# Designing a minibinder against the flagellar chaperone FliS

How does a small protein hold on to a largely helical surface where greasy side chains sit right beside polar and charged ones? It has to cover the hydrocarbon closely while leaving the polar groups either a partner or access to water. That is the problem posed by this site on FliS, a flagellar secretion chaperone from Bacillales. All structures and binding outcomes here are computed predictions, not experimental measurements.

Target sequence: MINSPYQKYQQSSVQTATSSQLVIMLYEGAIRFTKAGIEGIKKRNYEMANNNLKKAQAIIHELIASLNHNYEISKNLVVIYEYMLHLLIQSNVKKDEALANEVLEHLSELREAWKQAAKQSVGQLQTGAGSF

Starting 75-residue binder: NEEALEEAKELEKEFKSGSSRGALKTLERLYEIYEELKEDDDDDEDSRRIKIFVLILIVKVALVLYASKNPLEFI

Predicted complex (target, then binder):
């Protein structure tokens, strides 16, 4: 019987999402809002474009806020995230879907990289403690 | 810089195939390329796209190293 820190799963199973699962969920949300923003531009529904592109920006700000700055990779991620914020802002100002499509490509590529990392991490679990 | 972009693309292809050099050596070379790009003072949008392409590759390779060593430390 494992008597490890049981509070994670005994108090609330909702709190058991790993940090990589949380990051992946944020990427998926940003992708959905970016896609909806692109649809707004295509339909000339600029309220839809503005609302959705700003929601994508808010998620990218949350990704930046979540970074552990003790790691060199976080410096690289900040640069990438700030570039994507720049593109989303310019896409909305210019109503230019190509800039938002570039963001979508970057988000999709990073999401897949995180998924691969999470898959390898799960394979290394030993005692069934599924915390991040 | 077109030569830096071509080398980064070749490194990506080698990394995906797993064929010739390890993730650590790939990461080291990508950082060298990135530093060369930063020294080039060019601020246009094409230069930024190339730098971002290389940074995304760095993150992808670093995440492979992360998963092999200590997956809980990167958040």
């Amino acid at each position: 019987m494992i008597n490890s820190p049981y509070q994670k799963y005994q108090q609330s199973s909702v709190q058991t999402a790993t940090s990589s699962q949380l990051v992946i969920m944020l990427y998926e949300g940003a992708i959905r809002f970016t896609k909806a923003g692109i649809e707004g531009i295509k339909k000339r529904n600029y309220e839809m474009a503005n609302n959705n592109l700003k929601k994508a920006q808010a998620i990218i700000h949350e990704l930046i806020a979540s970074l552990n700055h003790n790691y060199e990779i976080s410096k690289n991620l900040v640069v990438i995230y700030e570039y994507m914020l720049h593109l989303l802002i310019q896409s909305n100002v210019k109503k230019d879907e190509a800039l938002a499509n570039e963001v979508l490509e970057h988000l999709s590529e990073l999401r897949e990289a995180w998924k691969q990392a999470a898959k390898q991490s799960v394979g290394q679990l030993q005692t069934g403690a599924g915390s991040f | 810089n077109e030569e830096a972009l071509e080398e980064a693309k070749e490194l990506e292809k080698e990394f995906k195939s797993g064929s010739s050099r390890g993730a650590l050596k790939t990461l080291e070379r990508l950082y060298e390329i990135y530093e060369e790009l930063k020294e080039d003072d060019d601020d246009d949008e094409d230069s930024r796209r190339i730098k971002i392409f290389v940074l995304i590759l760095i993150v992808k390779v670093a995440l492979v190293l992360y998963a092999s060593k200590n997956p809980l430390e990167f958040i």

At the start, the binder's third helix lays Ile52, Leu55, Ile56, Val59 and Leu63 across a target surface that includes Ile73, Leu77, Ile80, Leu110 and Trp114. The binder's C-terminal loop reaches target Tyr71 and Ser19. Each variant is built on the baseline, meaning the best design so far, and compared with it.

## 1. E45W/I58S

The first variant, E45W/I58S, leaves predicted affinity about where it was. Binder Glu45 only grazes target Tyr83 and His86, whereas tryptophan lies against both and reaches Leu87. Binder Ile58 brushes target Asn76, and serine has no lasting contact. The extra aromatic contact brings no net gain, though the swaps could be offsetting each other.

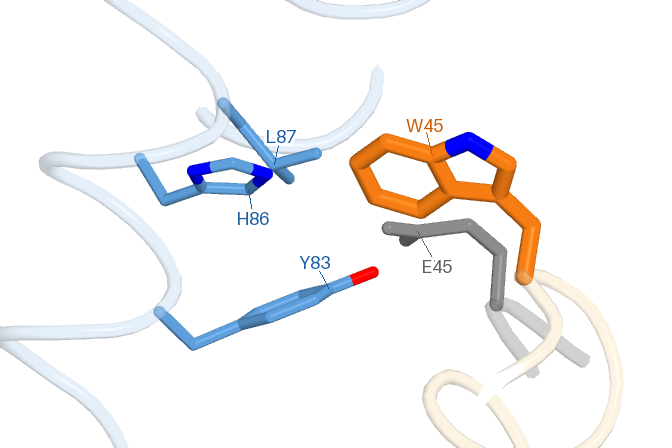
E45W beside target Tyr83, His86 and Leu87, with the old side chain gray, the new one orange and target residues blue. The close-ups each come from a single predicted structure, whose polar contacts are dashed; the text goes by what most predictions agree on, which may be fewer bonds.

## 2. V59I

With V59I, the modelled interaction is essentially unchanged. Binder Val59 sits against target Ile73, Leu77 and Leu110, and isoleucine meets the same residues. This hydrophobic patch apparently has room for another carbon but does not reward it.

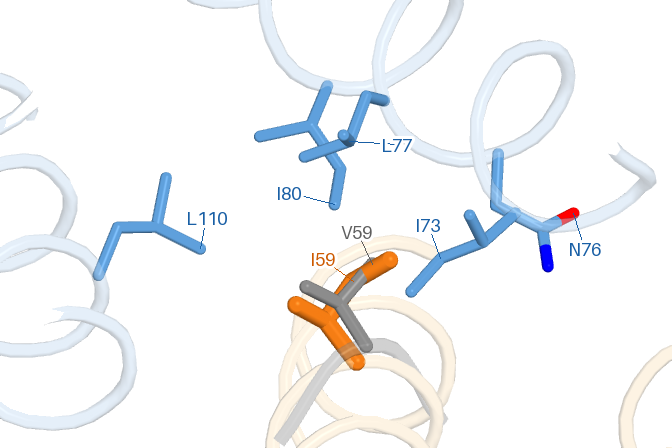
V59I with target Ile73, Asn76, Leu77, Ile80 and Leu110.

## 3. E73N

E73N is expected neither to help nor to hurt. Glu73, in the binder's loop, rests against target Tyr71 and hydrogen-bonds to it through both backbone and side chain. The shorter asparagine hardly reaches the tyrosine, so those bonds seem dispensable, perhaps because water serves exposed polar groups just as well.

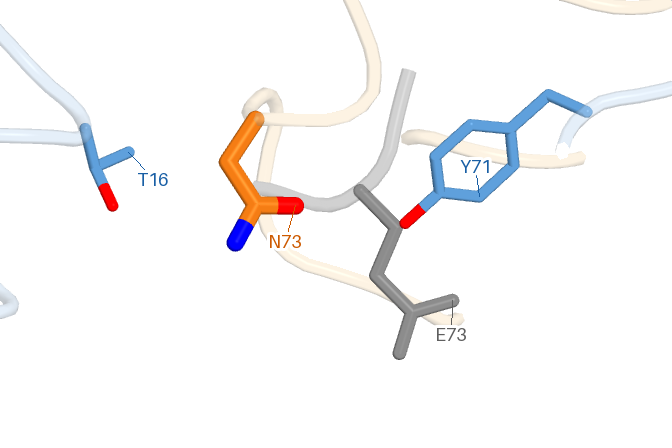
E73N near target Thr16 and Tyr71.

## 4. L72V

Swap L72V makes no real difference to predicted binding. Neither leucine nor valine at this binder loop position keeps a steady contact with FliS, so there is little to lose by shortening it. The starting design is still the baseline.

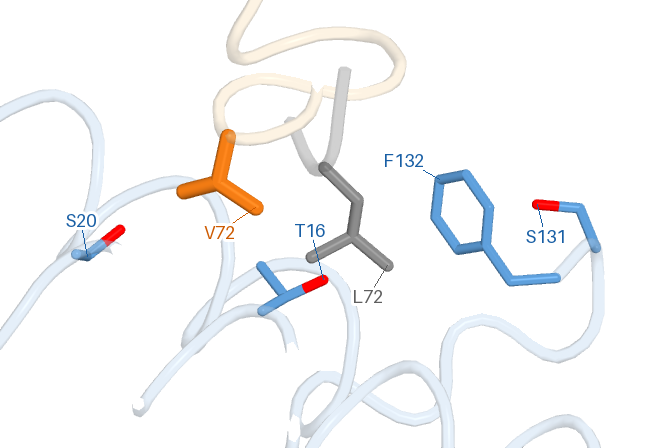
L72V with target Thr16, Ser20, Ser131 and Phe132.

## 5. P71I

Predicted affinity rises with P71I. The side chain itself explains little: binder Pro71 skims target Ser121, and isoleucine skims target Tyr71. Elsewhere, binder Leu72 now meets target Ala117, binder Tyr66 meets target Ile73, and binder Tyr31 settles against target Asn76, while some other contacts fade.

Proline restricts the backbone and has no amide hydrogen, so removing it plausibly lets the loop find a better arrangement. In the new baseline, which carries P71I, binder Glu73 hydrogen-bonds to target Ser19 and Ser20, and the backbone of binder Phe74 and Ile75 bonds to target Asn68.

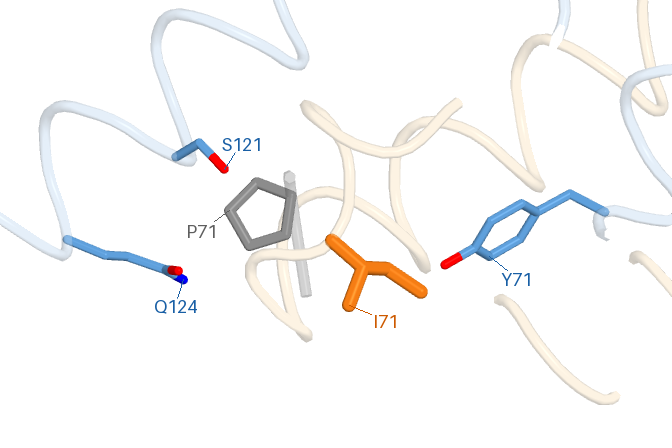
P71I with target Tyr71, Ser121 and Gln124.

## 6. F74T

F74T leaves the modelled interaction about as strong as the baseline's. Like binder Phe74, threonine touches target Tyr71 and makes a backbone hydrogen bond to target Asn68, and it adds a hydrogen bond to the tyrosine. An aromatic ring seems unnecessary here, perhaps because the backbone does much of the work.

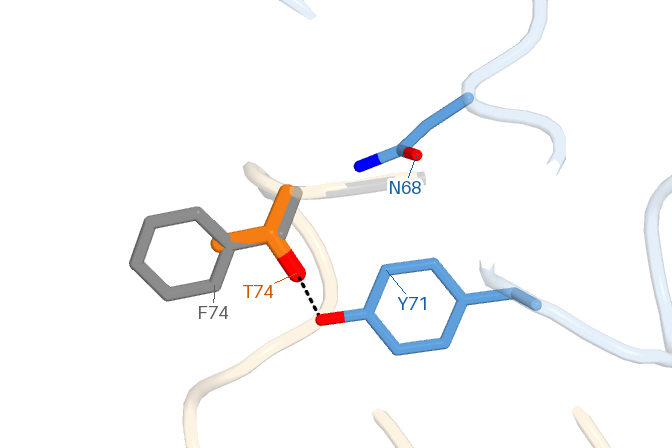
F74T beside target Asn68 and Tyr71.

## 7. I58L/E73N

The pair I58L/E73N is predicted to diminish binding. Binder residue 58 has only a glancing contact with target Asn76 either way. Asn73 gives up the glutamate's hydrogen bonds to target Ser19 and Ser20, and the salt bridge from binder Lys60 to target Glu109 also goes. The lost bonds are tempting suspects, but this variant cannot separate the two swaps.

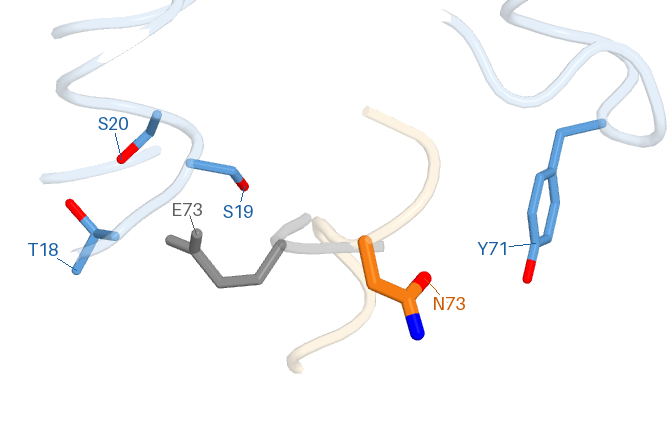
E73N with target Thr18, Ser19, Ser20 and Tyr71.

## 8. V59A/L63R

Predicted affinity falls sharply with V59A/L63R. Alanine is too short to keep binder Val59's close contact with target Ile73 and Leu77. Binder Leu63 lies against target Ile73, Ala113 and Trp114, while arginine keeps only Ala113 and picks up Phe132. The whole binder shifts on the target. Removing hydrocarbon and bringing a charge to the same greasy patch are both likely to be costly, though their shares are unknown.

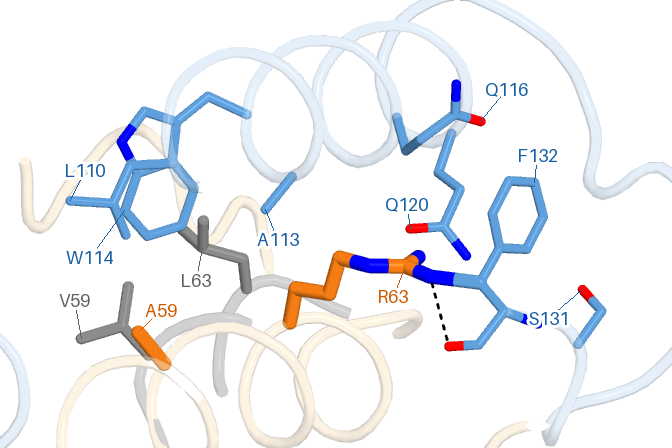
V59A/L63R with target Leu110, Ala113, Trp114, Gln116, Gln120, Ser131 and Phe132.

## 9. N70Y

With N70Y, the modelled interaction gets weaker. Binder Asn70 only brushes target Leu125, whereas tyrosine presses against target Tyr71 and Ile73. The binder moves, and its Ile71 gains target Trp114 and Ala117, but its Ile56 and Lys60 lose target Glu109. The ring may be winning local contacts at the expense of the overall fit.

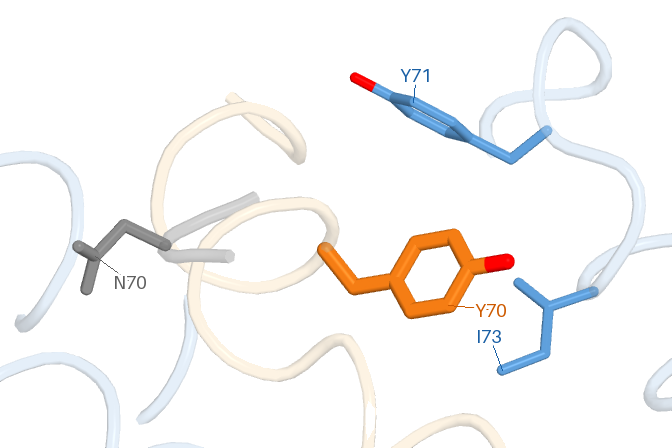
N70Y near target Tyr71 and Ile73, with the old binder laid onto the new pose.

## 10. E73N

Tried alone on the P71I baseline, E73N leaves predicted affinity level. Binder Asn73 keeps a backbone hydrogen bond to target Ser19 and a side-chain bond to Ser20, so a neutral amide can stand in for the carboxylate. That suggests the loss in variant 7 comes from I58L or from the combination.

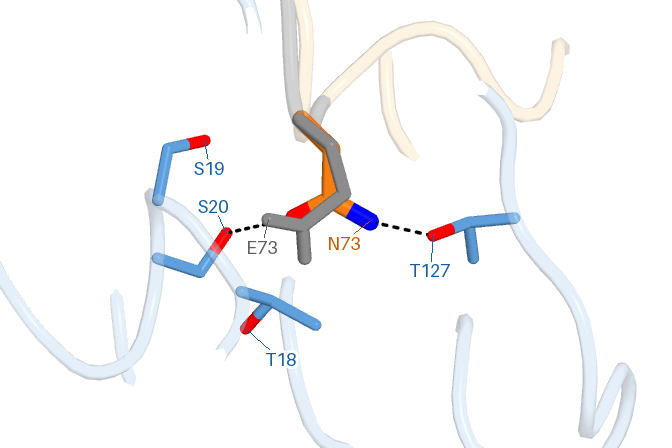
E73N with target Thr18, Ser19, Ser20 and Thr127.

## 11. N70L

N70L is expected to hurt binding. Leucine loses binder Asn70's faint contact with target Leu125 and finds no steady replacement. Further along the binder's loop, Phe74 and Ile75 lose their backbone hydrogen bonds to target Asn68. Asparagine readily adopts turn conformations that leucine and tyrosine favor less, so loop shape could explain both results at this position.

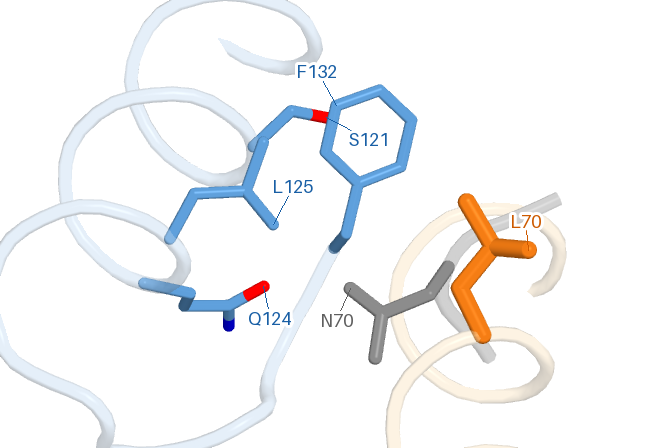
N70L with target Ser121, Gln124, Leu125 and Phe132.

## 12. V64Y/N70G

V64Y/N70G is predicted to boost binding. Binder Val64 scarcely reaches target Gln120, while tyrosine lies against it, offering a flat ring to the glutamine side chain. Gly70 has no lasting target contact, but glycine suits tight turns, in keeping with the loop-shape idea. Binder Ser68 also gains a hydrogen bond to target Gln120, and binder Ile52 regains target His106. Neither swap is tested alone, so they share the credit and join P71I in the baseline.

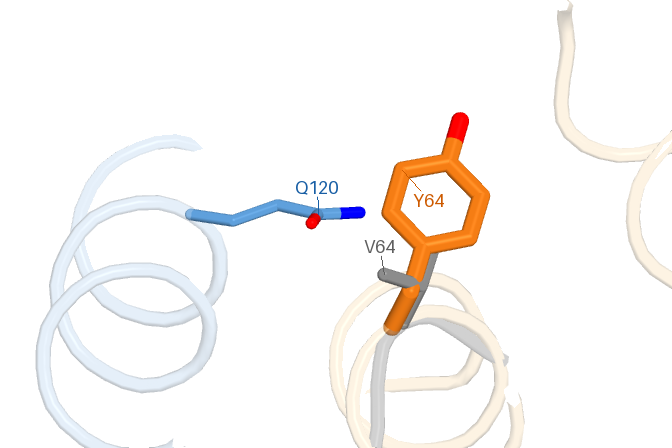
V64Y beside target Gln120.

## 13. Y66A/S68K

Predicted affinity holds steady with Y66A/S68K. Alanine gives up binder Tyr66's contact with target Ile73, and lysine replaces binder Ser68's hydrogen bond to target Gln120 with a light touch. Binder Val59 meanwhile gains target Asn76 and Ile80. The lost contacts are either minor or compensated.

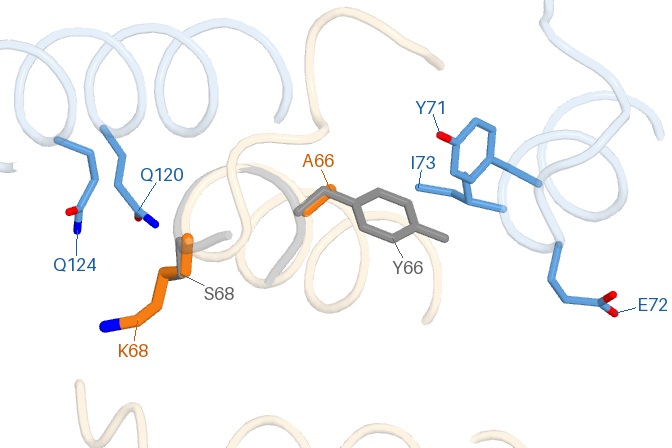
Y66A/S68K with target Tyr71, Glu72, Ile73, Gln120 and Gln124.

## 14. Y31K

Y31K has no clear effect on the modelled interaction. Tyr31, on the binder's second helix, touches and hydrogen-bonds to target Asn76. Lysine forms a salt bridge with target Glu72 instead, which looks like an even trade between polar partners.

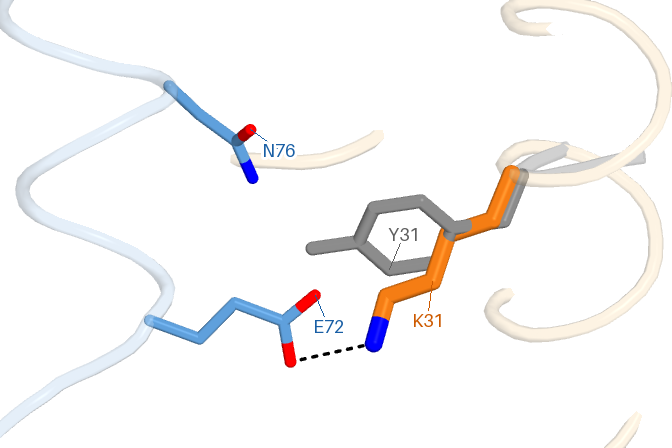
Y31K with target Glu72 and Asn76.

## 15. S68K/E73N

Combining S68K/E73N gives about the same predicted affinity as the baseline. Binder Lys68 again lacks the serine's hydrogen bond, merely grazing target Gln120 and Gln124. Binder Asn73 trades contact with target Thr18 for Ala17 and Ser19, and still hydrogen-bonds to Ser19 and Ser20. Both positions appear to tolerate these polar substitutes.

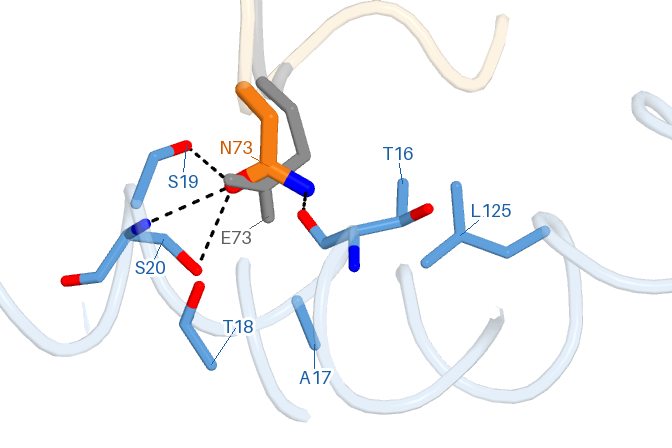
E73N with target Thr16, Ala17, Thr18, Ser19, Ser20 and Leu125.

## 16. L63I/L72Y

For L63I/L72Y, predicted affinity is lower. Binder Ile63 keeps target Ala113 and Trp114 but loses Ile73, possibly because its branch sits closer to the backbone. Binder Leu72, idle in the starting design, nestles against target Ser20, Ala117 and Ala118 in this baseline. Tyrosine leaves that spot for target Thr16 and Ser121, hydrogen-bonding to the serine. Either loss of aliphatic fit could be responsible.

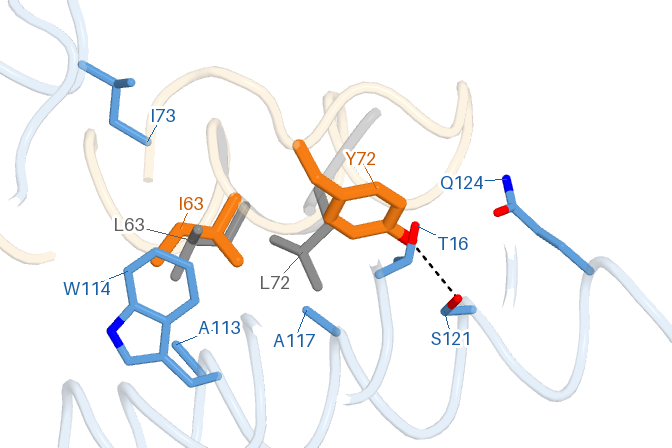
L63I/L72Y with target Thr16, Ile73, Ala113, Trp114, Ala117, Ser121 and Gln124.

## 17. K60E

The charge reversal K60E leaves predicted binding much the same. Binder Lys60 forms a salt bridge with target Glu109 and leans on Ala113, and glutamate keeps only the alanine contact. The bridge seems to contribute little, so its loss in earlier variants is probably not what weakens them.

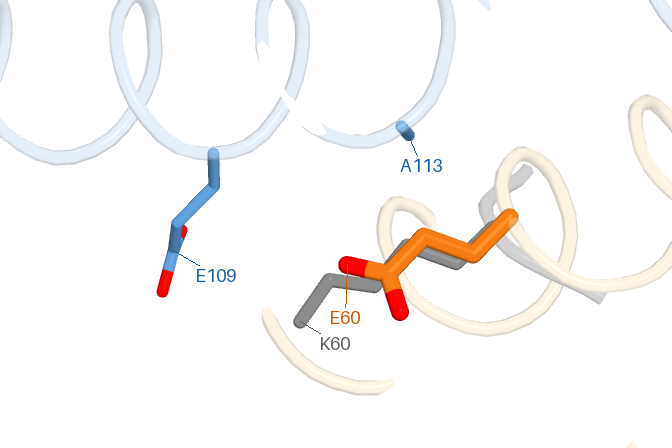
K60E with target Glu109 and Ala113.

## 18. L63R/Y64L

The modelled interaction gets much weaker with L63R/Y64L. Binder Arg63 retains target Trp114 but loses Ile73 and Ala113, and binder Leu64 touches target Gln116 in place of Gln120. Binder Leu72 also slips off target Ser20 and Ala117. Both variants containing L63R fall steeply, which suggests that a charge suits this hydrophobic patch poorly, although each includes a second swap.

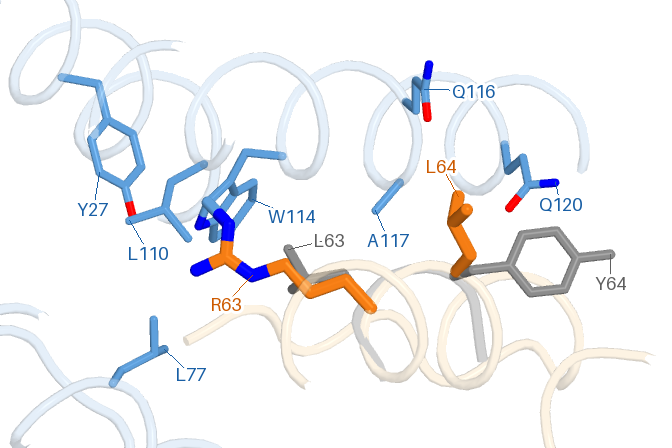
L63R/Y64L with target Tyr27, Leu77, Leu110, Trp114, Gln116, Ala117 and Gln120.

## What FliS wants from a binder

The best design is variant 12, carrying V64Y/N70G/P71I. Its predicted affinity is higher than the starting design's, and its interface is modelled with confidence.

Final sequence: NEEALEEAKELEKEFKSGSSRGALKTLERLYEIYEELKEDDDDDEDSRRIKIFVLILIVKVALYLYASKGILEFI

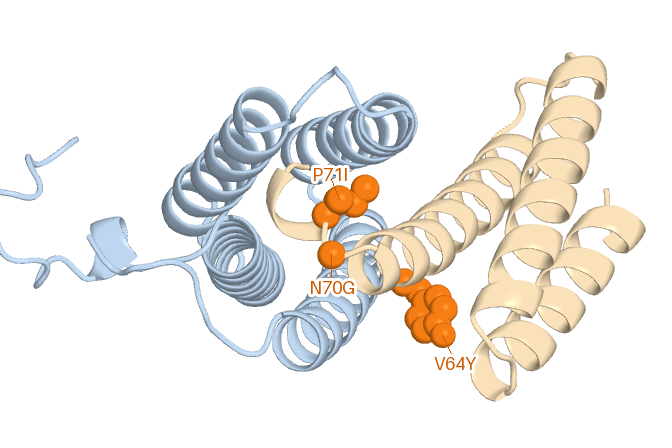
The final complex, with the target pale blue, the binder pale orange and side chains that differ from the start as orange spheres.

The predictions favor an aliphatic face on the binder's third helix. Ile52, Leu55 and Ile56 cover the region around target Val79, Ile80, Tyr83 and His106, though none is varied here. Binder position 59 takes valine or isoleucine against target Ile73 and Leu77. Binder position 63 does best as leucine, spanning target Ile73, Ala113 and Trp114.

Beyond that face, the predictions favor binder Tyr64 against target Gln120 together with Gly70, and isoleucine over proline at binder position 71. The loop then places Leu72 against target Ala117 and Ala118, glutamate or asparagine at 73 beside target Ser19 and Ser20, and the backbone of residues 74 and 75 against target Asn68.

The clearest things to avoid are arginine at binder position 63 and leucine or tyrosine at 70. V59A, L63I, L72Y, Y64L and I58L are suspect, but appear only in pairs. Binder positions 31, 60, 68 and 74 accept quite different side chains, and an individual hydrogen bond or salt bridge there is expected to matter less than the fit of the helix and the shape of the loop.